# Editing a helical minibinder against a probable dihydroxyacetone kinase regulator

A lone tryptophan lies among the leucines, isoleucines and methionines that line a largely helical site on a probable dihydroxyacetone kinase regulator from Clostridia. Against this target, which may be one domain of the protein, stands a 75-residue minibinder with two helices. All structures and binding effects here are computed, and none is measured.

Target: MAGFTKEIIIQTLLELLNEKPLAKITVKDIVERCGVNRNTFYYHFRDIPDVMHFALKREADRVMSSQMEIGSFMEGLVLLAERLGENKKAILHIYRSADKEVIAKHLRELAEYIITQYAGKDSDLAQIPEKDKKLLIHYEKCVIVGMLLDWMDQGMKYDLVEYARRLNAILKEHGMW

Starting binder: LLSSDVLGFVIMLLIDVLIQIMIAQAAYQQAKADNDDDGDEEKLKEIEEEYQRQLDEIMENAKEAFDEFLEKKNN

In silico complex, binder last:
């Protein structure tokens, strides 16, 4: 019953996120909607962001852990995109209220770290002159972050995975990567 | 620049970080709103510090996840 109660609270929050921003949802809203009492809510969760964190962390950990063991991360990305689509309205409500400058800053920082580390350890890239490699890193960083943010700004209306896969294949085919 | 498999992992990781930052921002804004009626300057500082700690943790965890992924790809 405890796991069932957590799931009811999570689903109720997701329903409310389709109606209004996270900042305007209260514990009262949740307990009135789903029929648990306040003490039951606080037994399971500290506050409303804790509910969202638990739900998203659980799903992200499951997807990431599975893909590291199986080794097909494009398949994992498809699953992630499908799960985001199931909660699309709620996610977009949160995104529209977000401080997008902070998000962009952190995504650019992470992308720069990732691509720099990858380029430093990929033996195939060792044959490219360092100056050209740095230019390709900057290009790839801008494309990945730009496509992700545009995807969110457009309301996740297009298939990000297919666009990324097709673009990578096109650049490779024409020797532009 | 990235193979298809690496590209997939990178996009998943960036999406994960995006969502985690959005959640941390929502928690921060709710904590600030709850504190505005009290006007407690010390509590506001604690709220800001916790928010920055969460952002730092999100970034460090993501970098570690990629480092681990990269180690496995190279072995």
């Amino acid at each position: 019953m405890a796991g069932f109660t957590k799931e009811i609270i999570i689903q109720t929050l997701l329903e409310l996120l389709n109606e209004k921003p996270l900042a305007k949802i209260t514990v009262k809203d949740i307990v009135e909607r789903c029929g648990v009492n306040r003490n039951t809510f606080y037994y399971h969760f500290r506050d409303i962001p804790d509910v969202m964190h638990f739900a998203l962390k659980r799903e992200a950990d499951r997807v990431m852990s599975s893909q590291m063991e199986i080794g097909s991360f494009m398949e994992g990305l498809v699953l992630l995109a499908e799960r985001l689509g199931e909660n699309k309205k709620a996610i977009l409500h949160i995104y529209r209220s977000a401080d997008k400058e902070v998000i962009a800053k952190h995504l650019r920082e992470l992308a720069e770290y990732i691509i720099t580390q990858y380029a430093g350890k990929d033996s195939d890239l060792a044959q490219i002159p360092e100056k050209d490699k740095k230019l390709l890193i900057h290009y790839e960083k801008c494309v990945i972050v730009g496509m992700l943010l545009d995807w969110m700004d457009q309301g996740m209306k297009y298939d990000l995975v297919e666009y990324a896969r097709r673009l990578n294949a096109i650049l490779k085919e024409h020797g532009m990567w | 620049l990235l193979s298809s498999d690496v590209l997939g992992f990178v996009i998943m990781l960036l999406i994960d970080v995006l969502i985690q930052i959005m959640i941390a921002q929502a928690a921060y804004q709710q904590a600030k709103a709850d504190n505005d009626d009290d006007g407690d300057e010390e509590k506001l500082k604690e709220i800001e510090e916790e928010y920055q700690r969460q952002l730092d943790e999100i970034m460090e965890n993501a970098k570690e996840a990629f480092d681990e992924f990269l180690e496995k790809k190279n072995n």

The binder's first helix lays nonpolar side chains along the site, reaching the tryptophan, W151, from position 15. Its second helix runs past the target's L110, Y113 and Q117. Residues given by letter and number are the target's unless assigned to the binder. Each mutant is compared with the baseline, the best design so far.

## M to V at position 12, L to M at 18, Q to D at 25

Should these first-helix edits be adopted, the target is predicted to be held about equally tightly. Of methionine's broad patch at 12, valine keeps only L80. Position 18 retains L107 and M152 but loses I103 and L148, while 25 trades a hydrogen bond to the D99 backbone for packing on A98. The contacts do not explain why these losses cost so little.

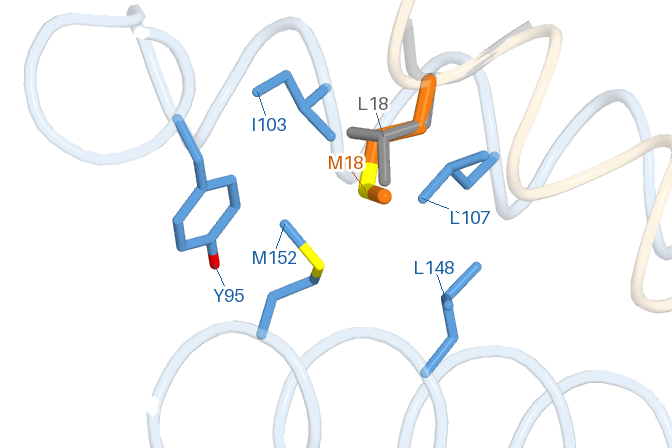
L to M at position 18, with the old side chain gray, the new one orange and target residues, including I103, L107 and M152, blue. Here and below, any dashes link polar atoms that lie close in one sampled model; the text counts only contacts that most of the models share.

## E to D at position 71

By the model's reckoning, this variant binds about as well as the baseline. Glutamate has no steady partner from this second-helix position, whereas the shorter aspartate forms a salt bridge with K121. A peripheral ion pair may barely repay the water it displaces.

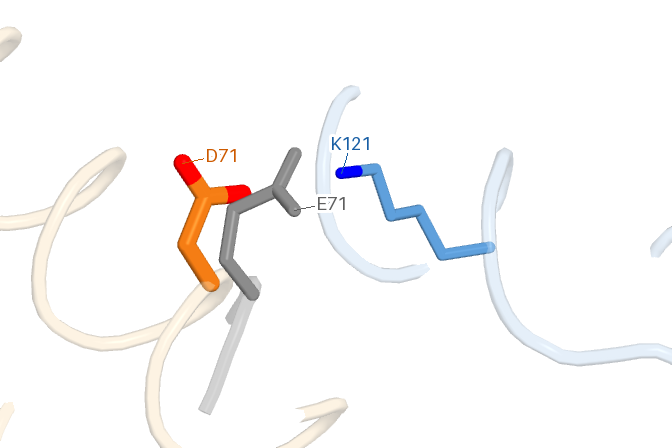
E to D at position 71, with the target's K121.

## V to A at position 6

In this model, the edit appears to leave binding no better or worse. Alanine, early in the first helix, packs on Y118 as valine does, and the binder's L2 and S3 gain backbone hydrogen bonds to E140 and Y118. A methyl group seems sufficient here.

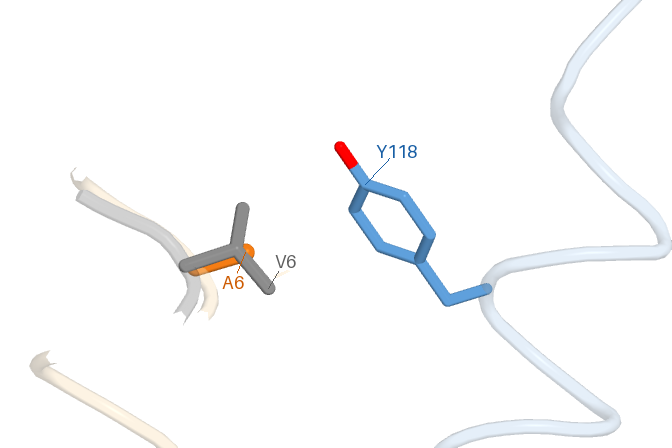
V to A at position 6, with the target's Y118.

## V to L at position 6, L to M at 18, A to G at 62

With these edits, the predicted hold on the target stays much the same. Leucine also rests on Y118, suggesting that position 6 tolerates several sizes. Methionine at 18 again loses I103, which the binder's M22 picks up, and glycine in the second helix gives up most of the contact with L110.

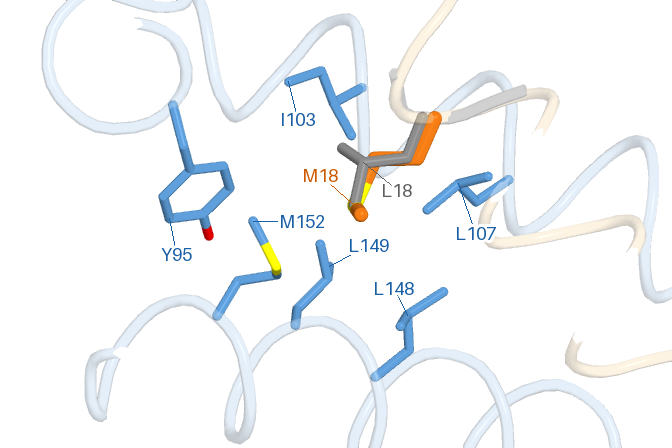
L to M at position 18, with the target's I103, L107, L148 and M152.

## L to I at position 13

The model rates this mutant level with the baseline. Leucine only grazes M64, L110 and I114 from the first helix, and isoleucine grazes M64 and I114. Moving the branch of so lightly engaged a side chain probably changes little.

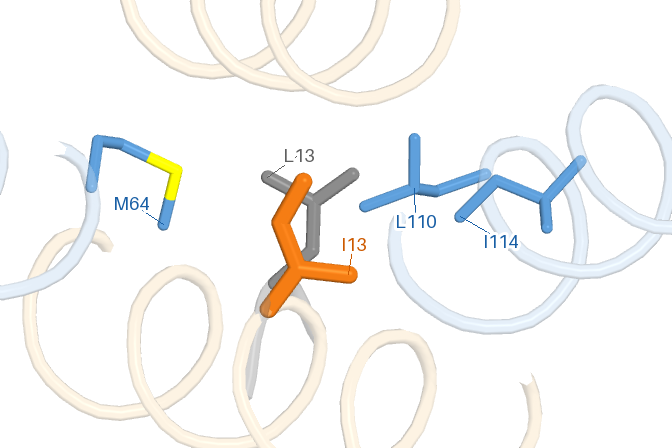
L to I at position 13, with the target's M64, L110 and I114.

## I to K at position 21, F to M at 69, L to A at 70

Together these edits appear to leave modelled binding where it was. Lysine gives up I103 but adds a hydrogen bond to H106. In the second helix, methionine keeps phenylalanine's contact with F73, while alanine loses Q117 and Y118 and scarcely reaches K121. The binder's K63 also loses its salt bridge to E109. Gains and losses may cancel, and the starting design remains the baseline.

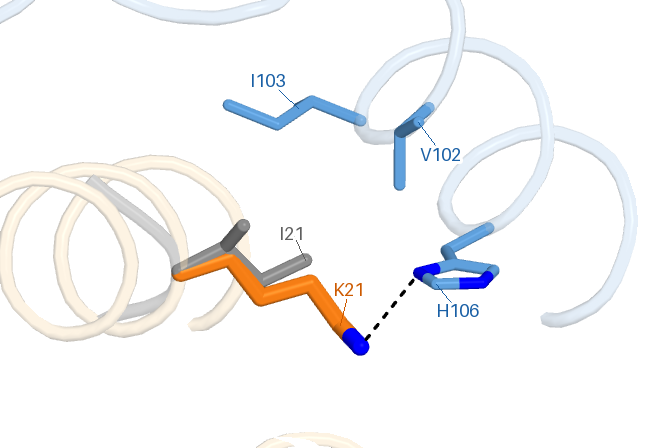
I to K at position 21, with the target's V102, I103 and H106.

## M to Q at position 12

Should this edit be adopted, the target is predicted to be held more tightly. Methionine spreads over M64, Q67, F73, G76, L77 and L80, whereas glutamine packs on L77 and V161. The binder's S3 and S4 gain backbone hydrogen bonds to Y118 and R165, and its I11 reaches L160, although its I15 leaves L80.

Glutamine has a similar length but ends in a polar amide. Since its own packing is narrower, the gain may come from a reseating of the start of the first helix. This mutant becomes the baseline.

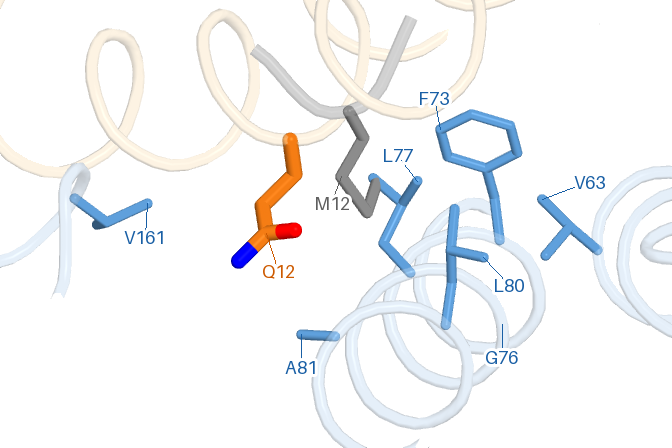
M to Q at position 12, with the target's F73, L77, L80 and V161.

## A to G at position 27

By the model's reckoning, this variant matches the new baseline. Alanine now has no steady contact from this first-helix position, and glycine merely brushes P49, so there is probably little to lose.

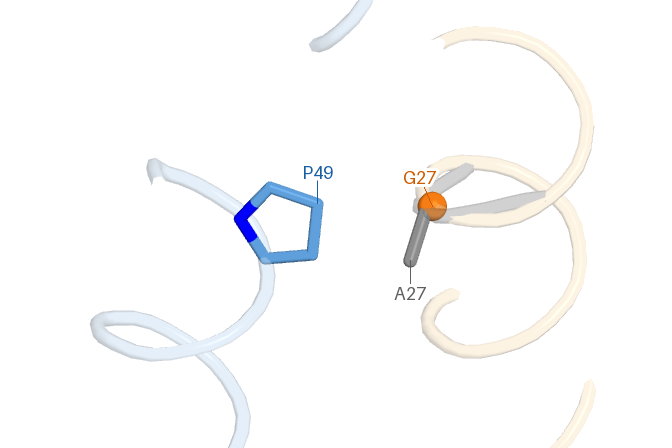
A to G at position 27, with the old binder laid onto the new pose beside the target's P49.

## D to E at position 16

In this model, the edit appears to make no real difference to binding. Aspartate, midway along the first helix, lightly touches V63, M64 and L80. The longer glutamate packs on L80, but a charged group is probably a poor way to cover a nonpolar patch.

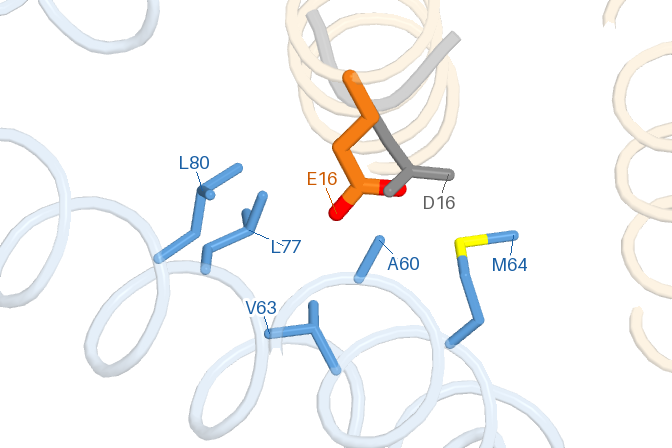
D to E at position 16, with the target's V63, M64 and L80.

## M to V at position 22

With valine here, the expected hold is essentially unchanged. It keeps methionine's packing on I94 and Y95, while the binder's I19 gains I91 and its I15 loses L148. A short nonpolar side chain seems able to serve this patch.

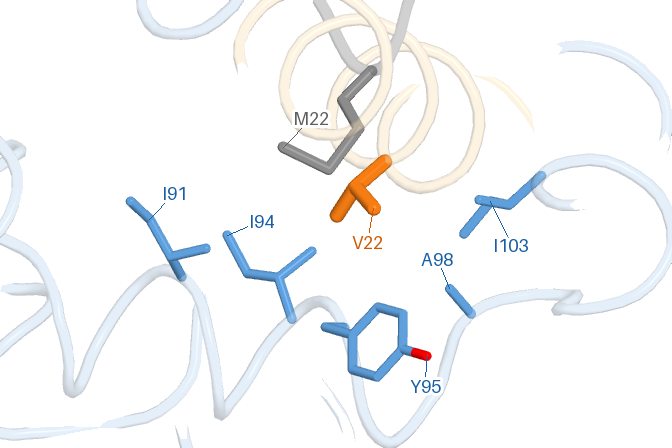
M to V at position 22, with the target's I94 and Y95.

## I to M at position 23, A to G at 62, E to K at 68

The model finds this mutant as good a binder as the baseline. Methionine extends the packing at 23 from L56 to M52 and A55. Glycine again loosens the contact with L110, and lysine, replacing an unengaged glutamate, just reaches M64. A gain on the first helix may offset a loss on the second.

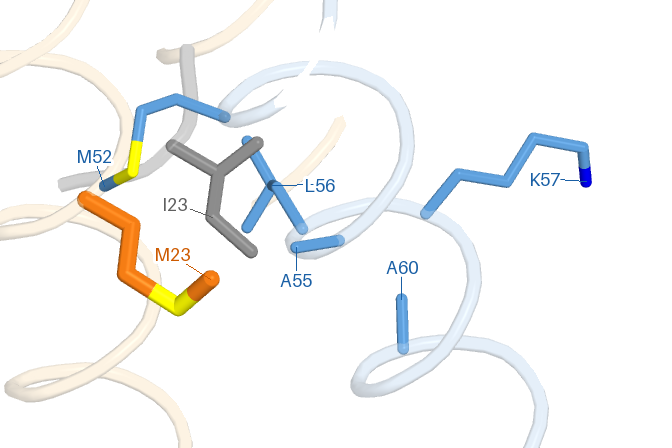
I to M at position 23, with the target's M52, A55 and L56.

## L to V at position 55, K to R at 63, F to I at 66

These second-helix edits appear to leave modelled binding neither better nor worse. Valine packs on H106, which leucine only skims. Arginine keeps Y113 but lacks lysine's salt bridge to E109, and isoleucine keeps I114 while trading Q117 for Y113. This face seems able to rearrange without net cost.

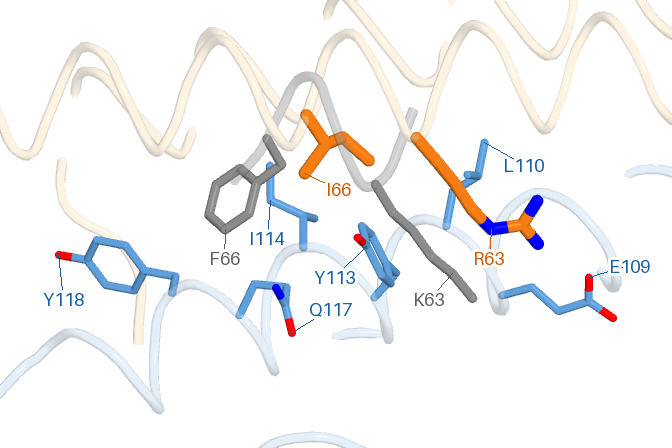
F to I at position 66 and K to R at 63, with the target's E109, Y113, I114 and Q117.

## L to M at position 13

Should methionine be adopted, the predicted grip stays about the same. Its flexible chain turns a glancing contact with I114 into proper packing. Taken with the isoleucine mutant, this suggests that the choice among similar nonpolar residues matters little here.

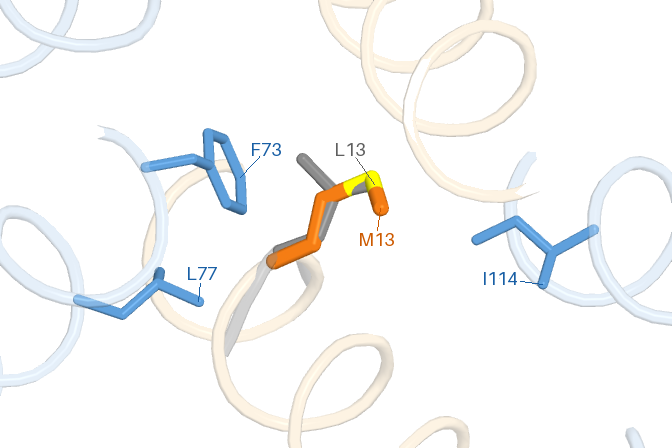
L to M at position 13, with the target's F73, L77 and I114.

## L to T at position 55

By the model's reckoning, this variant is on a par with the baseline. Leucine skims V102 and H106, and the smaller, polar threonine skims only H106. The position probably buries too little surface for polarity to count.

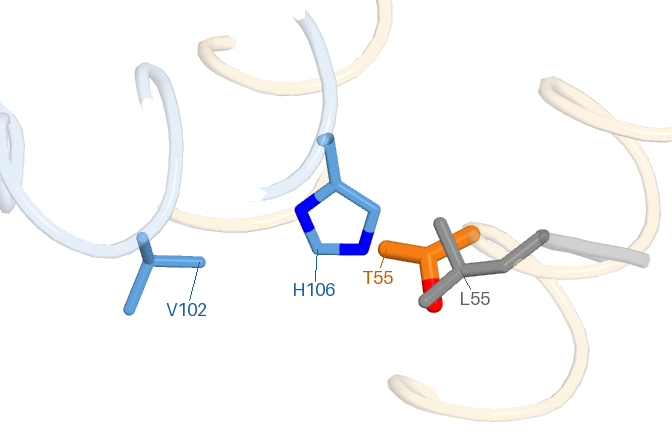
L to T at position 55, with the target's V102 and H106.

## I to F at position 21, Q to M at 30, L to W at 70

In this model, the larger side chains appear to leave binding unchanged. Phenylalanine adds L107 to H106, methionine turns a faint touch on P49 into packing on L22, I48 and P49, and tryptophan keeps Y118 and K121 but loses Q117. The binder's L14 and I15 lose L107 and L148 respectively, and its D16 approaches the like-charged E59, so the bulk may merely redistribute contact.

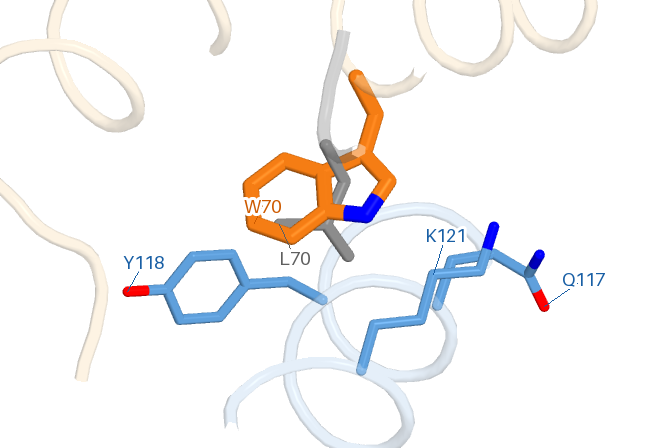
L to W at position 70, with the target's Q117, Y118 and K121.

## Q to M at position 20, M to L at 22, A to I at 65

With these edits, the target is predicted to be held more tightly. Neither glutamine at 20 nor alanine at 65 has a steady contact. Methionine now lies across L56, E59, A60 and V63, and isoleucine reaches M64 and Q67 from the second helix. Leucine at 22 keeps I94 and Y95 and adds I103, and the binder's L2 gains a backbone hydrogen bond to E140.

Covering more nonpolar surface along the target's L56 to Q67 stretch is a plausible cause, although no single edit can be credited. All three pass into the baseline.

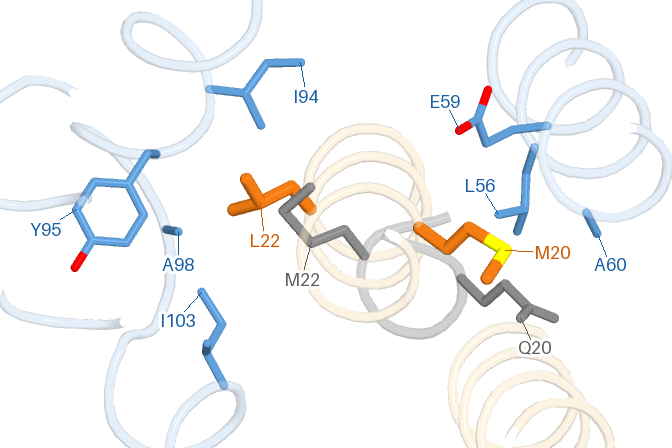
M to L at position 22 and Q to M at 20, with the target's L56, E59, A60, I94, Y95 and I103.

## D to E at position 16 on the updated baseline

The model again rates glutamate level with aspartate. Both now pack on V63 and form a salt bridge with R83 while lying near the like-charged E59. The extra length apparently leaves this mix of attraction and repulsion intact.

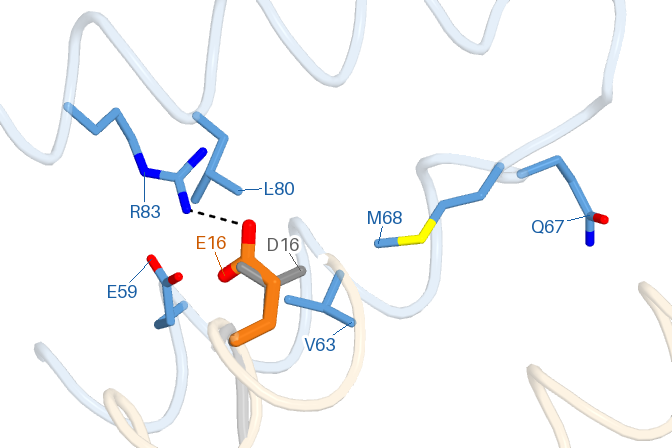
D to E at position 16, with the target's E59, V63 and R83.

## What the target wants from a binder

The best design carries Q at position 12, M at 20, L at 22 and I at 65. It is predicted to bind better than the start, with a confidently modelled interface.

Final binder: LLSSDVLGFVIQLLIDVLIMILIAQAAYQQAKADNDDDGDEEKLKEIEEEYQRQLDEIMENAKEIFDEFLEKKNN

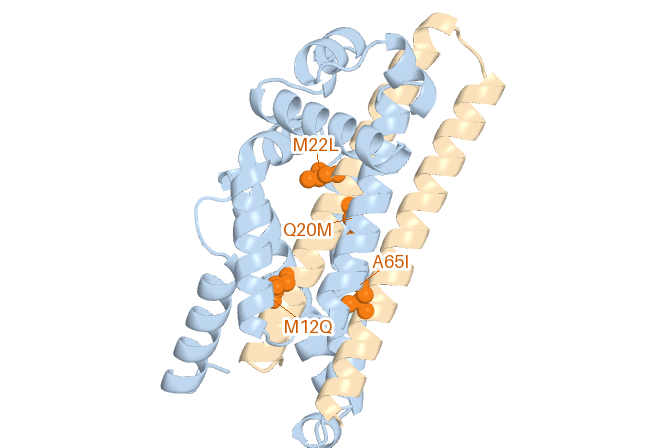
The final complex, with the target pale blue, the binder pale orange and the side chains that differ from the start as orange spheres.

The predictions favor a long nonpolar face on the first helix, with aliphatic residues at positions 7, 11, 15, 18 and 22 meeting I144, L160, W151, L107 and Y95 respectively. At 12 they favor glutamine, whose amide hydrogen-bonds to the L77 backbone in the final model. They also favor methionine at 20, leucine at 22 and isoleucine at 65 as a set. Nonpolar residues at 59 and 66 anchor the second helix on L110 and I114, and polar ones at 25 and 67 pair with the D99 backbone and Y113.

No mutant is predicted to bind worse, so the cautions are mild. The predictions give no reason to pursue similar-residue swaps at 6, 13 or 16, a peripheral salt bridge at 71, or aromatic bulk at 21 and 70. Further acidic groups near E59 are probably best avoided, although their cost is never isolated.